# Covering the strand face of FliW: a nanobody, edit by edit

## The surface under the binder

The surface in this talk is a greasy patch built mostly from strands, rimmed by loops and dotted with acidic side chains. It belongs to the target, FliW, a bacterial protein that helps assemble the flagellum. The binder was a nanobody, a single antibody domain that reaches its target mainly through three loops, CDR1, CDR2 and CDR3.

Nothing here was measured at the bench: a prediction model supplied the structures, and its own rating of each interface decided how every mutant was judged.

Target, FliW: MSMPKQSQQPATGSLEVAPGREPVEIVFPFGLVGCPEWRRFAFVAPDEAPGLAVLQSLDNEGVAFVLVEVEDLVPDFLATLSPEDLGLLQALGLGRDPSVRLYCTLSVHADDSVTANLLGPLVLDFGRGCGSQVVLSGSPWSTRHPVAPAGK

Starting nanobody: QVQLQESGGGLVQAGGSLRLSCAASGRTLNVWIMGWFRQAPGKEREFVAAVLWYGSKTYNADSVKGRFTISRDNAKNTVSLQMNSLKPEDTAVYYCAALALSRDYSGFYQYWGQGTQVTVSS

Backbone model:
Amino acid sequence: MSMPKQSQQPATGSLEVAPGREPVEIVFPFGLVGCPEWRRFAFVAPDEAPGLAVLQSLDNEGVAFVLVEVEDLVPDFLATLSPEDLGLLQALGLGRDPSVRLYCTLSVHADDSVTANLLGPLVLDFGRGCGSQVVLSGSPWSTRHPVAPAGK
Amino acid sequence: QVQLQESGGGLVQAGGSLRLSCAASGRTLNVWIMGWFRQAPGKEREFVAAVLWYGSKTYNADSVKGRFTISRDNAKNTVSLQMNSLKPEDTAVYYCAALALSRDYSGFYQYWGQGTQVTVSS
């Protein structure tokens, strides 16, 4: 496994669901890297904060992740990937099934910097209600890709 | 702290256009989304449009889709709302808002401007 266990930092807050939005249950049959027992999640994309989503563990109430679609951070992300890594994502339906989307987790650090885990993005299949965390070890991405610089 | 200041509101005839601007200042480095909301008298505040601060993707509420365009100006640290084909039901106070990611993320927009009145006459 090429992704460090500490690369995943759950959010410490909570997200209030906007009116007219229902949570969608997403099951990760193999869990998350380092946490194979975290399999059941609620996906919430609030109307008032479009472009962000929350993935809340149903197996551990203290665990939630803030998500953004990878293409919102890195346009043409798939073109940056090795053939092997692209093949992993395509085998899960990405790029062929419009109900399959690619997300990454965001982490806010103590210095207020924000990073994205582009090494281990999440493939969410909304048609089947399932997800997978895929490690893109053959490509140039990291678990702490800079998104916003440190605040002061 | 992020400070937001709206400008560009006013009175306009139905079918007309208006451009709102929102200047952001202060500690904007962790701002993730800038958005516009509106509130008519006696009604709940409603979402109008949003743009990712560190990207170009935009979102519009269905009620304004095709008529309103949100945009960001990197050089001026501003977000604008171009409002075309205005209708009397667009009459409201329009608020600029910022959603910042923080270690105790709440999921709500934390910073709000004072609002600017838009009145569309028939």

Residues are numbered straight along each chain as shown, not by an antibody scheme.

In the starting model, W32 in CDR1 sat at the centre, against the target's L52, V68, L73, L106 and V147. In CDR2, K57 formed a salt bridge with the target's D72, Y59 hydrogen-bonded to that same aspartate, and Y54 packed against A148. From CDR3, Y105 covered the target's L15 and V66, while Y109 hydrogen-bonded to the backbone of E48. Two framework residues, F37 and F47, touched E48 and P50.

Each mutant was compared with the working design, meaning the best version so far.

## A50F

The first replacement was in CDR2, where the small A50 packed against the target's P50. Phenylalanine put a large aromatic ring there.

For the A50F mutant, predicted binding to the target probably deteriorated, and the working design kept its alanine. The model could not place F50 with any confidence. A likely reason is size: the ring may have been too bulky for a spot that alanine filled comfortably.

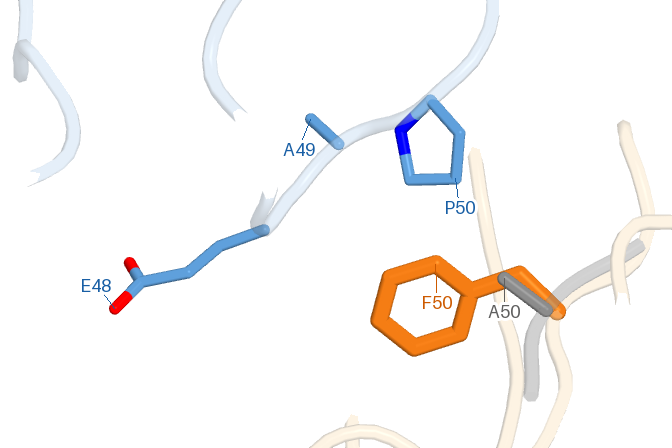
Close-up of A50F, with the old side chain in gray, the new one in orange and the target's E48, A49 and P50 in blue. In every panel, a dashed line is a polar contact in that particular model; the text goes by what most predictions agree on, which may be fewer bonds.

## I33Q

In CDR1, I33 packed against A49 and L52 of the target. Glutamine is similar in length but polar.

With I33Q applied to the binder, binding was predicted to go up, so Q33 entered the working design. Its own contacts were light, just grazing the target's A49, P50 and L52. Nearby, L29 picked up G151 and Y109 picked up A49, while R103 lost A110 and F108 lost E16. That mixed exchange doesn't explain the gain.

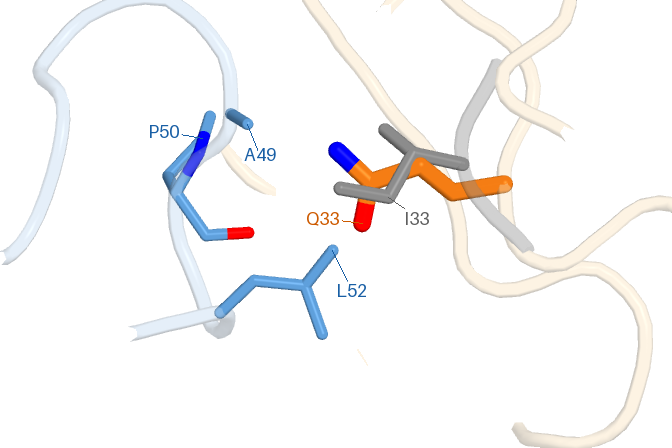
Close-up of I33Q with the target's A49, P50 and L52.

## D104T

D104, in CDR3, made only glancing contact with the target's T12. Threonine removed its negative charge.

Mutant D104T: target binding enhanced, by prediction, and T104 was carried forward. The backbones of T104 and the target's E16 now hydrogen-bonded, as did those of S106 and E16. Y105 also packed against E16, though L29 let go of G151 and K152. One inference is that an acidic side chain was poorly suited to a place so near the target's own glutamate.

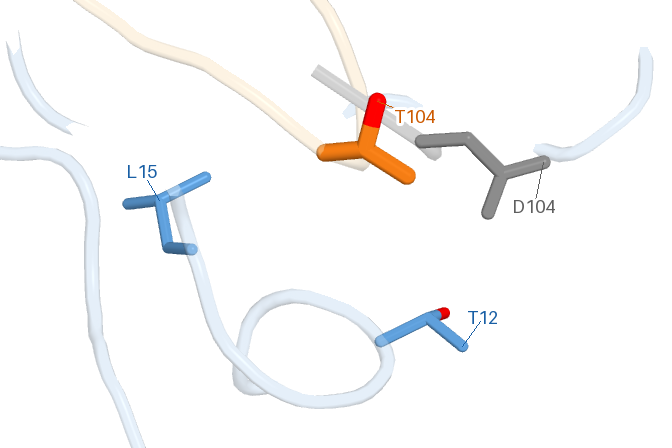
Close-up of D104T with the target's T12 and L15.

## L29S/Q33L/Y54N

Three replacements arrived together. L29 packed on the target's P149, Q33 skimmed the loop from E48 to G51, and Y54 lay against V147 and A148.

For the L29S/Q33L/Y54N mutant, predicted binding probably deteriorated, and the working design stood. The whole pose shifted. S29 packed on G151 and L33 on A49 and P50, but N54 held no steady contact. W53 took over V147 and A148, while F47 lost E48 and the binder's L52 lost D72. Swapping an aromatic ring for a small polar group beside greasy residues may have hurt, but with three changes at once, none can be singled out.

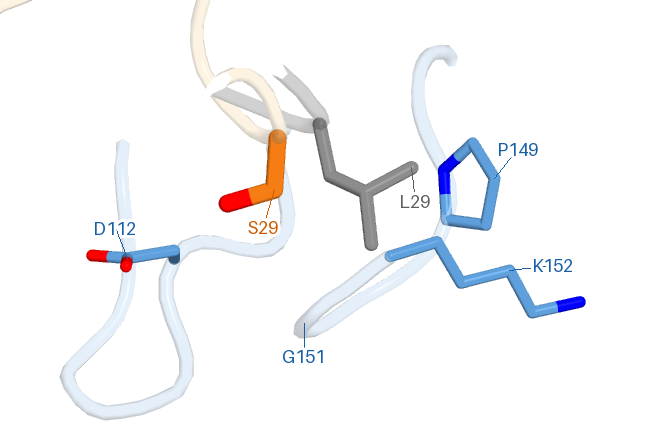
Close-up of L29S, with the old binder laid onto the new pose, and the target's D112, P149, G151 and K152.

## L29I

Position 29 came up again, this time alone. L29 was still packed on the target's P149, and isoleucine moved a branch of the same greasy side chain.

With L29I applied, binding was predicted to stay flat, and leucine was kept. I29 held P149 and added G151. The two side chains match in size and polarity, which probably accounts for the small difference.

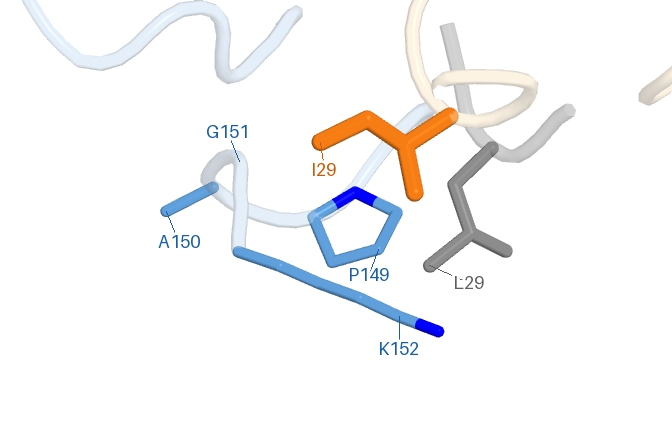
Close-up of L29I with the target's P149, A150, G151 and K152.

## R103S

R103, in CDR3, hydrogen-bonded to the target's T12 and packed against V108. Serine is much shorter and uncharged.

Mutant R103S: target binding diminished, by prediction, so arginine stayed. S103 still hydrogen-bonded to T12 through its backbone, but the packing on V108 was gone. Y105 gained L15, V54 and V66, yet the binder's L52 lost D72 and L101 lost the target's L52. Serine was probably too short to replace what arginine covered.

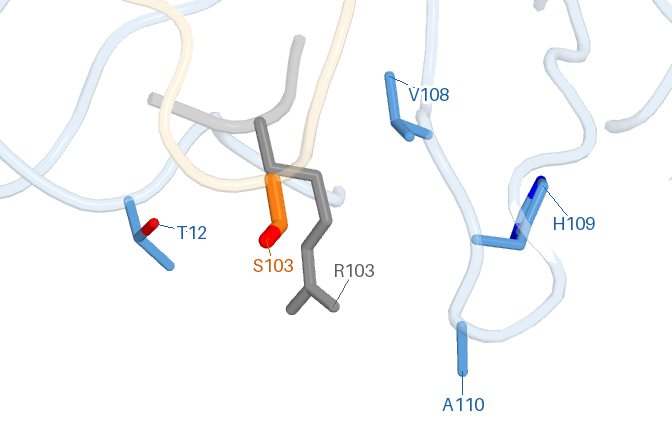
Close-up of R103S with the target's T12, V108, H109 and A110.

## T104W

T104 was linked to the target's E16 backbone to backbone. Tryptophan offered a large aromatic surface instead.

For the T104W mutant, predicted binding probably persisted unchanged, and the working design kept threonine. The pose shifted, and W104 packed on the target's L15, V54 and V66. K57 formed its salt bridge with D72, but W32 lost V68 and R103 lost V108. The new greasy contacts were perhaps offset by those losses.

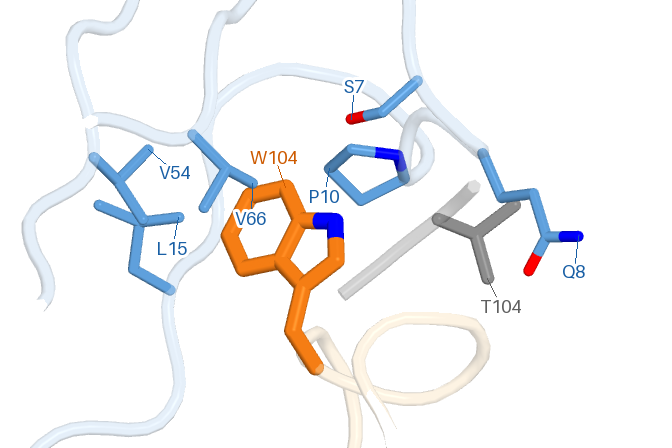
Close-up of T104W, with the old binder laid onto the new pose, and the target's S7, Q8, P10, L15, V54 and V66.

## L52R

This replacement was in the binder's own L52, in CDR2, which packed against the target's D72. Arginine brought a long, positively charged side chain.

With L52R applied, binding was predicted to go up, and R52 joined the working design. It only brushed the target's V68, D72 and L73. Around it, K57 formed a salt bridge with D72 and Q33 hydrogen-bonded to the backbone of P50, while T104 lost its link to E16. Positive charge near an aspartate is a plausible reason, though R52 made no firm contact of its own.

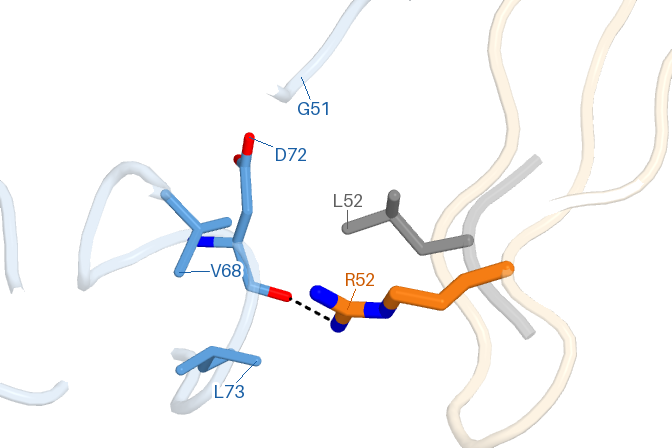
Close-up of L52R with the target's G51, V68, D72 and L73.

## L29S/M34I/T104V

Three more replacements came as a set. L29 now only grazed the loop from P149 to K152, M34 had no steady contact with the target, and T104 just touched T12.

Mutant L29S/M34I/T104V: target binding enhanced, by prediction, and all three changes were carried forward. S29 hydrogen-bonded to the target's D112 and packed against it. I34 still had no steady contact, and V104 barely met V66. W32 gained V114, and L101 gained L52 and V108, while R103 lost V108. A small polar residue suits an acidic neighbour, but this mutant alone can't say which change mattered.

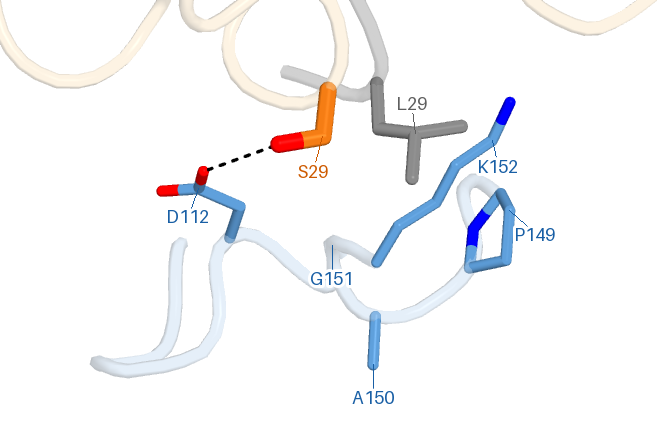
Close-up of L29S with the target's D112, P149, A150, G151 and K152.

## Y105A

By now Y105 packed on the target's A11, L15, V54, A64 and V66, and hydrogen-bonded to the backbone of A64. Alanine stripped nearly all of that side chain away.

For the Y105A mutant, predicted binding probably persisted unchanged, and tyrosine stayed. A105 merely grazed S14, L15 and E16, and Y59 lost its hydrogen bond to D72. The contacts give no explanation for so little change.

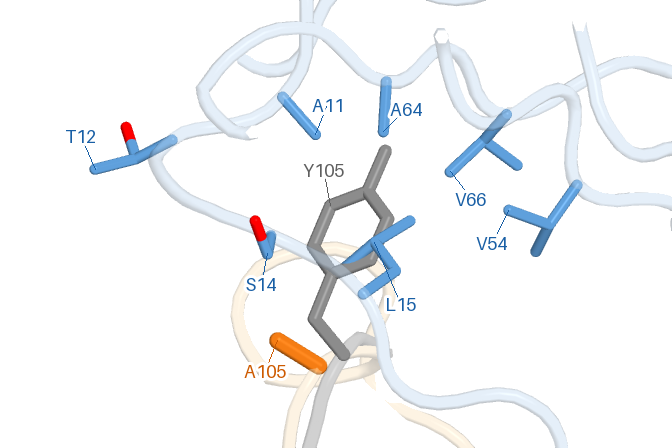
Close-up of Y105A with the target's A11, T12, S14, L15, V54, A64 and V66.

## Y54L

Y54, in CDR2, packed on the target's A148 and P149. Leucine kept the greasiness but not the ring.

With Y54L applied, binding was predicted to go down, and the working design kept Y54. L54 held A148 but lost P149. Elsewhere, S29 lost its hydrogen bond to D112 and W32 lost V114. The smaller side chain probably covered less of this edge.

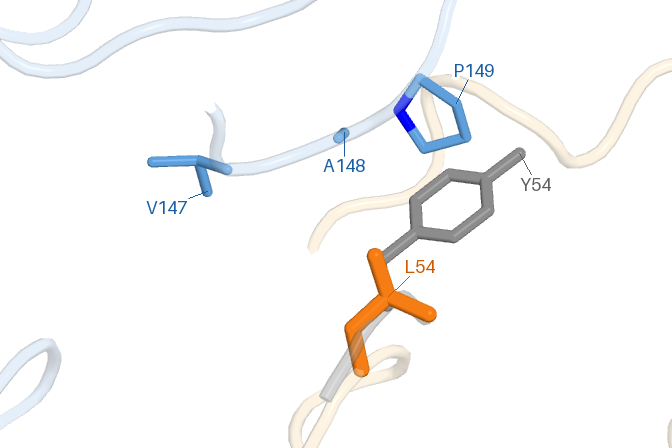
Close-up of Y54L with the target's V147, A148 and P149.

## Y59F

Y59 packed on the target's P50 and G51 and hydrogen-bonded to D72. Phenylalanine removed only the hydroxyl.

Mutant Y59F: target binding preserved, by prediction, with tyrosine retained. F59 still packed on P50 and G51 without the hydrogen bond, and Y105 lost V66. The ring's packing may matter more here than the hydroxyl.

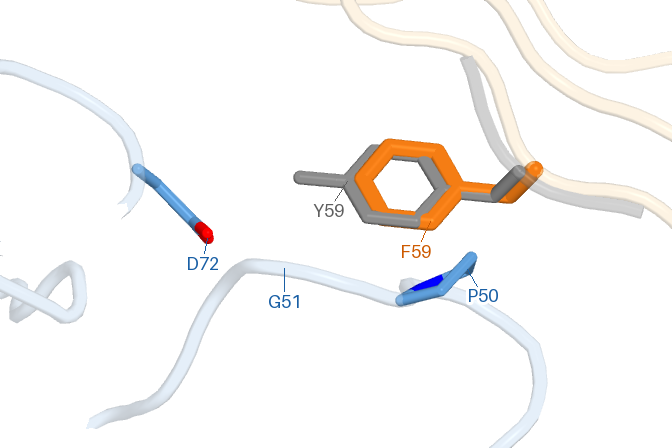
Close-up of Y59F with the target's P50, G51 and D72.

## S29L

This replacement put leucine back at position 29, where serine hydrogen-bonded to and packed on the target's D112.

For the S29L mutant, predicted binding probably deteriorated, so S29 remained. L29 only skimmed P149, A150 and G151. A greasy side chain could not replace serine's hydrogen bond to the aspartate, a likely part of the loss.

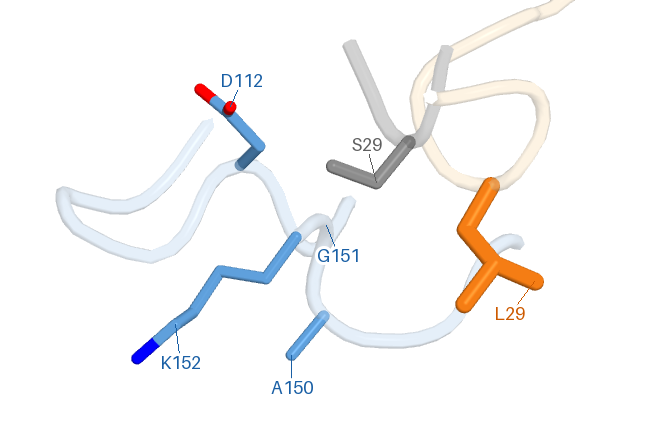
Close-up of S29L with the target's D112, A150, G151 and K152.

## L99F

L99, in CDR3, packed on the target's L52. Phenylalanine was greasy too, but larger.

With L99F applied, binding was predicted to go down, and leucine stayed. F99 still packed on the target's L52, but the pose shifted: W32 traded V114 for V68, and L101 lost L52. The extra bulk may have disturbed its neighbours.

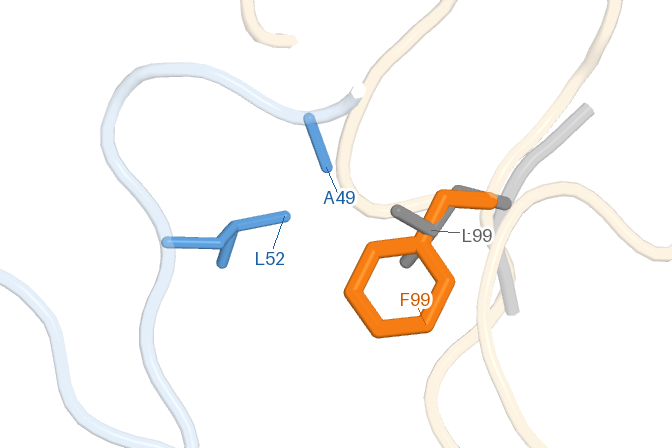
Close-up of L99F with the target's A49 and L52.

## S102W

S102, in CDR3, barely met the target's V108. Tryptophan was far larger and greasier.

Mutant S102W: target binding diminished, by prediction, and serine was kept. W102 found no steady contact, while L101 lost the target's L52 and Y105 lost A64. A big greasy side chain with nothing to pack on was probably a poor trade.

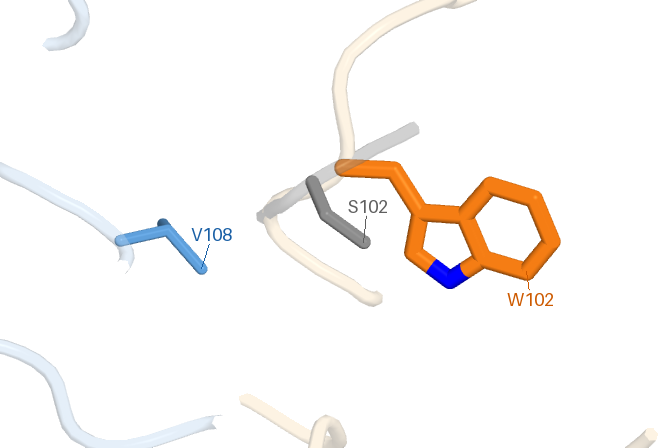
Close-up of S102W with the target's V108.

## Y109L

Y109, late in CDR3, hydrogen-bonded to the backbone of the target's E48 and packed on E48 and A49. Leucine could not make that hydrogen bond.

For the Y109L mutant, predicted binding probably persisted unchanged, and the working design kept tyrosine. L109 had no steady contact and the pose shifted. W32 gained L73, L99 gained A49 and R103 gained V108, which may have made up for what was lost.

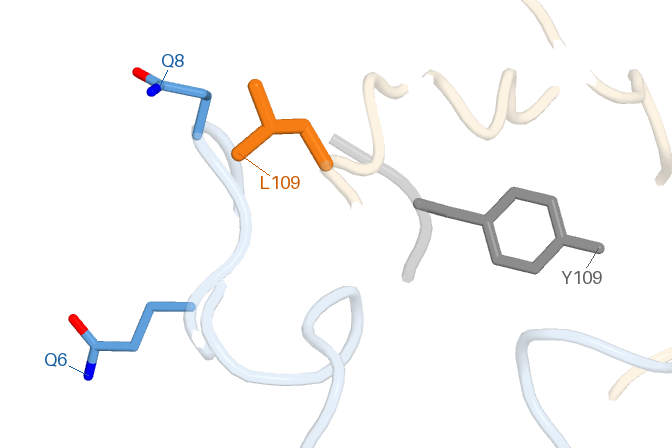
Close-up of Y109L, with the old binder laid onto the new pose, and the target's Q6 and Q8.

## The design that stood at the end

The best design carried L29S, I33Q, M34I, L52R and D104V relative to the start, and its predicted binding was far better.

Final nanobody: QVQLQESGGGLVQAGGSLRLSCAASGRTSNVWQIGWFRQAPGKEREFVAAVRWYGSKTYNADSVKGRFTISRDNAKNTVSLQMNSLKPEDTAVYYCAALALSRVYSGFYQYWGQGTQVTVSS

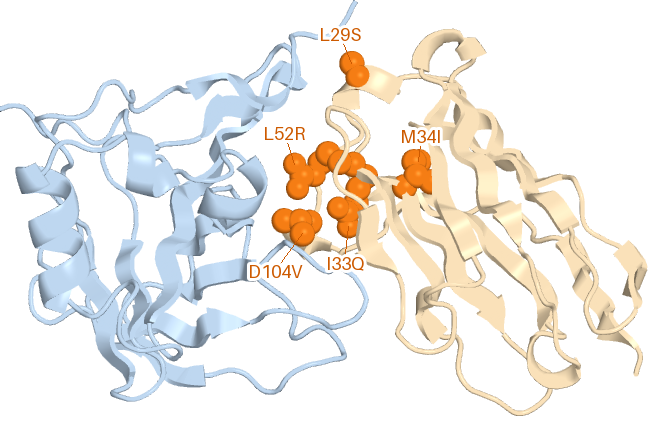
The whole final complex, with the target in pale blue, the binder in pale orange and the side chains that differ from the start as orange spheres.

## What this surface asks of a binder

The predictions favor a greasy core with polar or positive residues around it. W32, L99 and L101 carried the core, against the target's L52, V114 and neighbouring strand residues. Leucine was favored over phenylalanine at 99; W32 and L101 were never replaced.

Near the target's acidic residues, the predictions favor matching chemistry: serine over leucine at 29, by D112, and arginine over leucine at 52, by D72. K57 also paired with D72, but was never tested. At 104, losing the aspartate helped, while the choice among neutral residues is less settled, since valine arrived with two other changes. The same doubt covers M34I. Glutamine was favored over isoleucine at 33, for reasons the contacts leave open.

Tyrosine at 54 and arginine at 103 are worth keeping. Y59, Y105 and Y109 made many contacts, yet each tolerated its one replacement, so they look like places with room to explore.

What to avoid, on these predictions, is bulk at 50 and 102, a greasy residue at 29 and an acidic one at 104.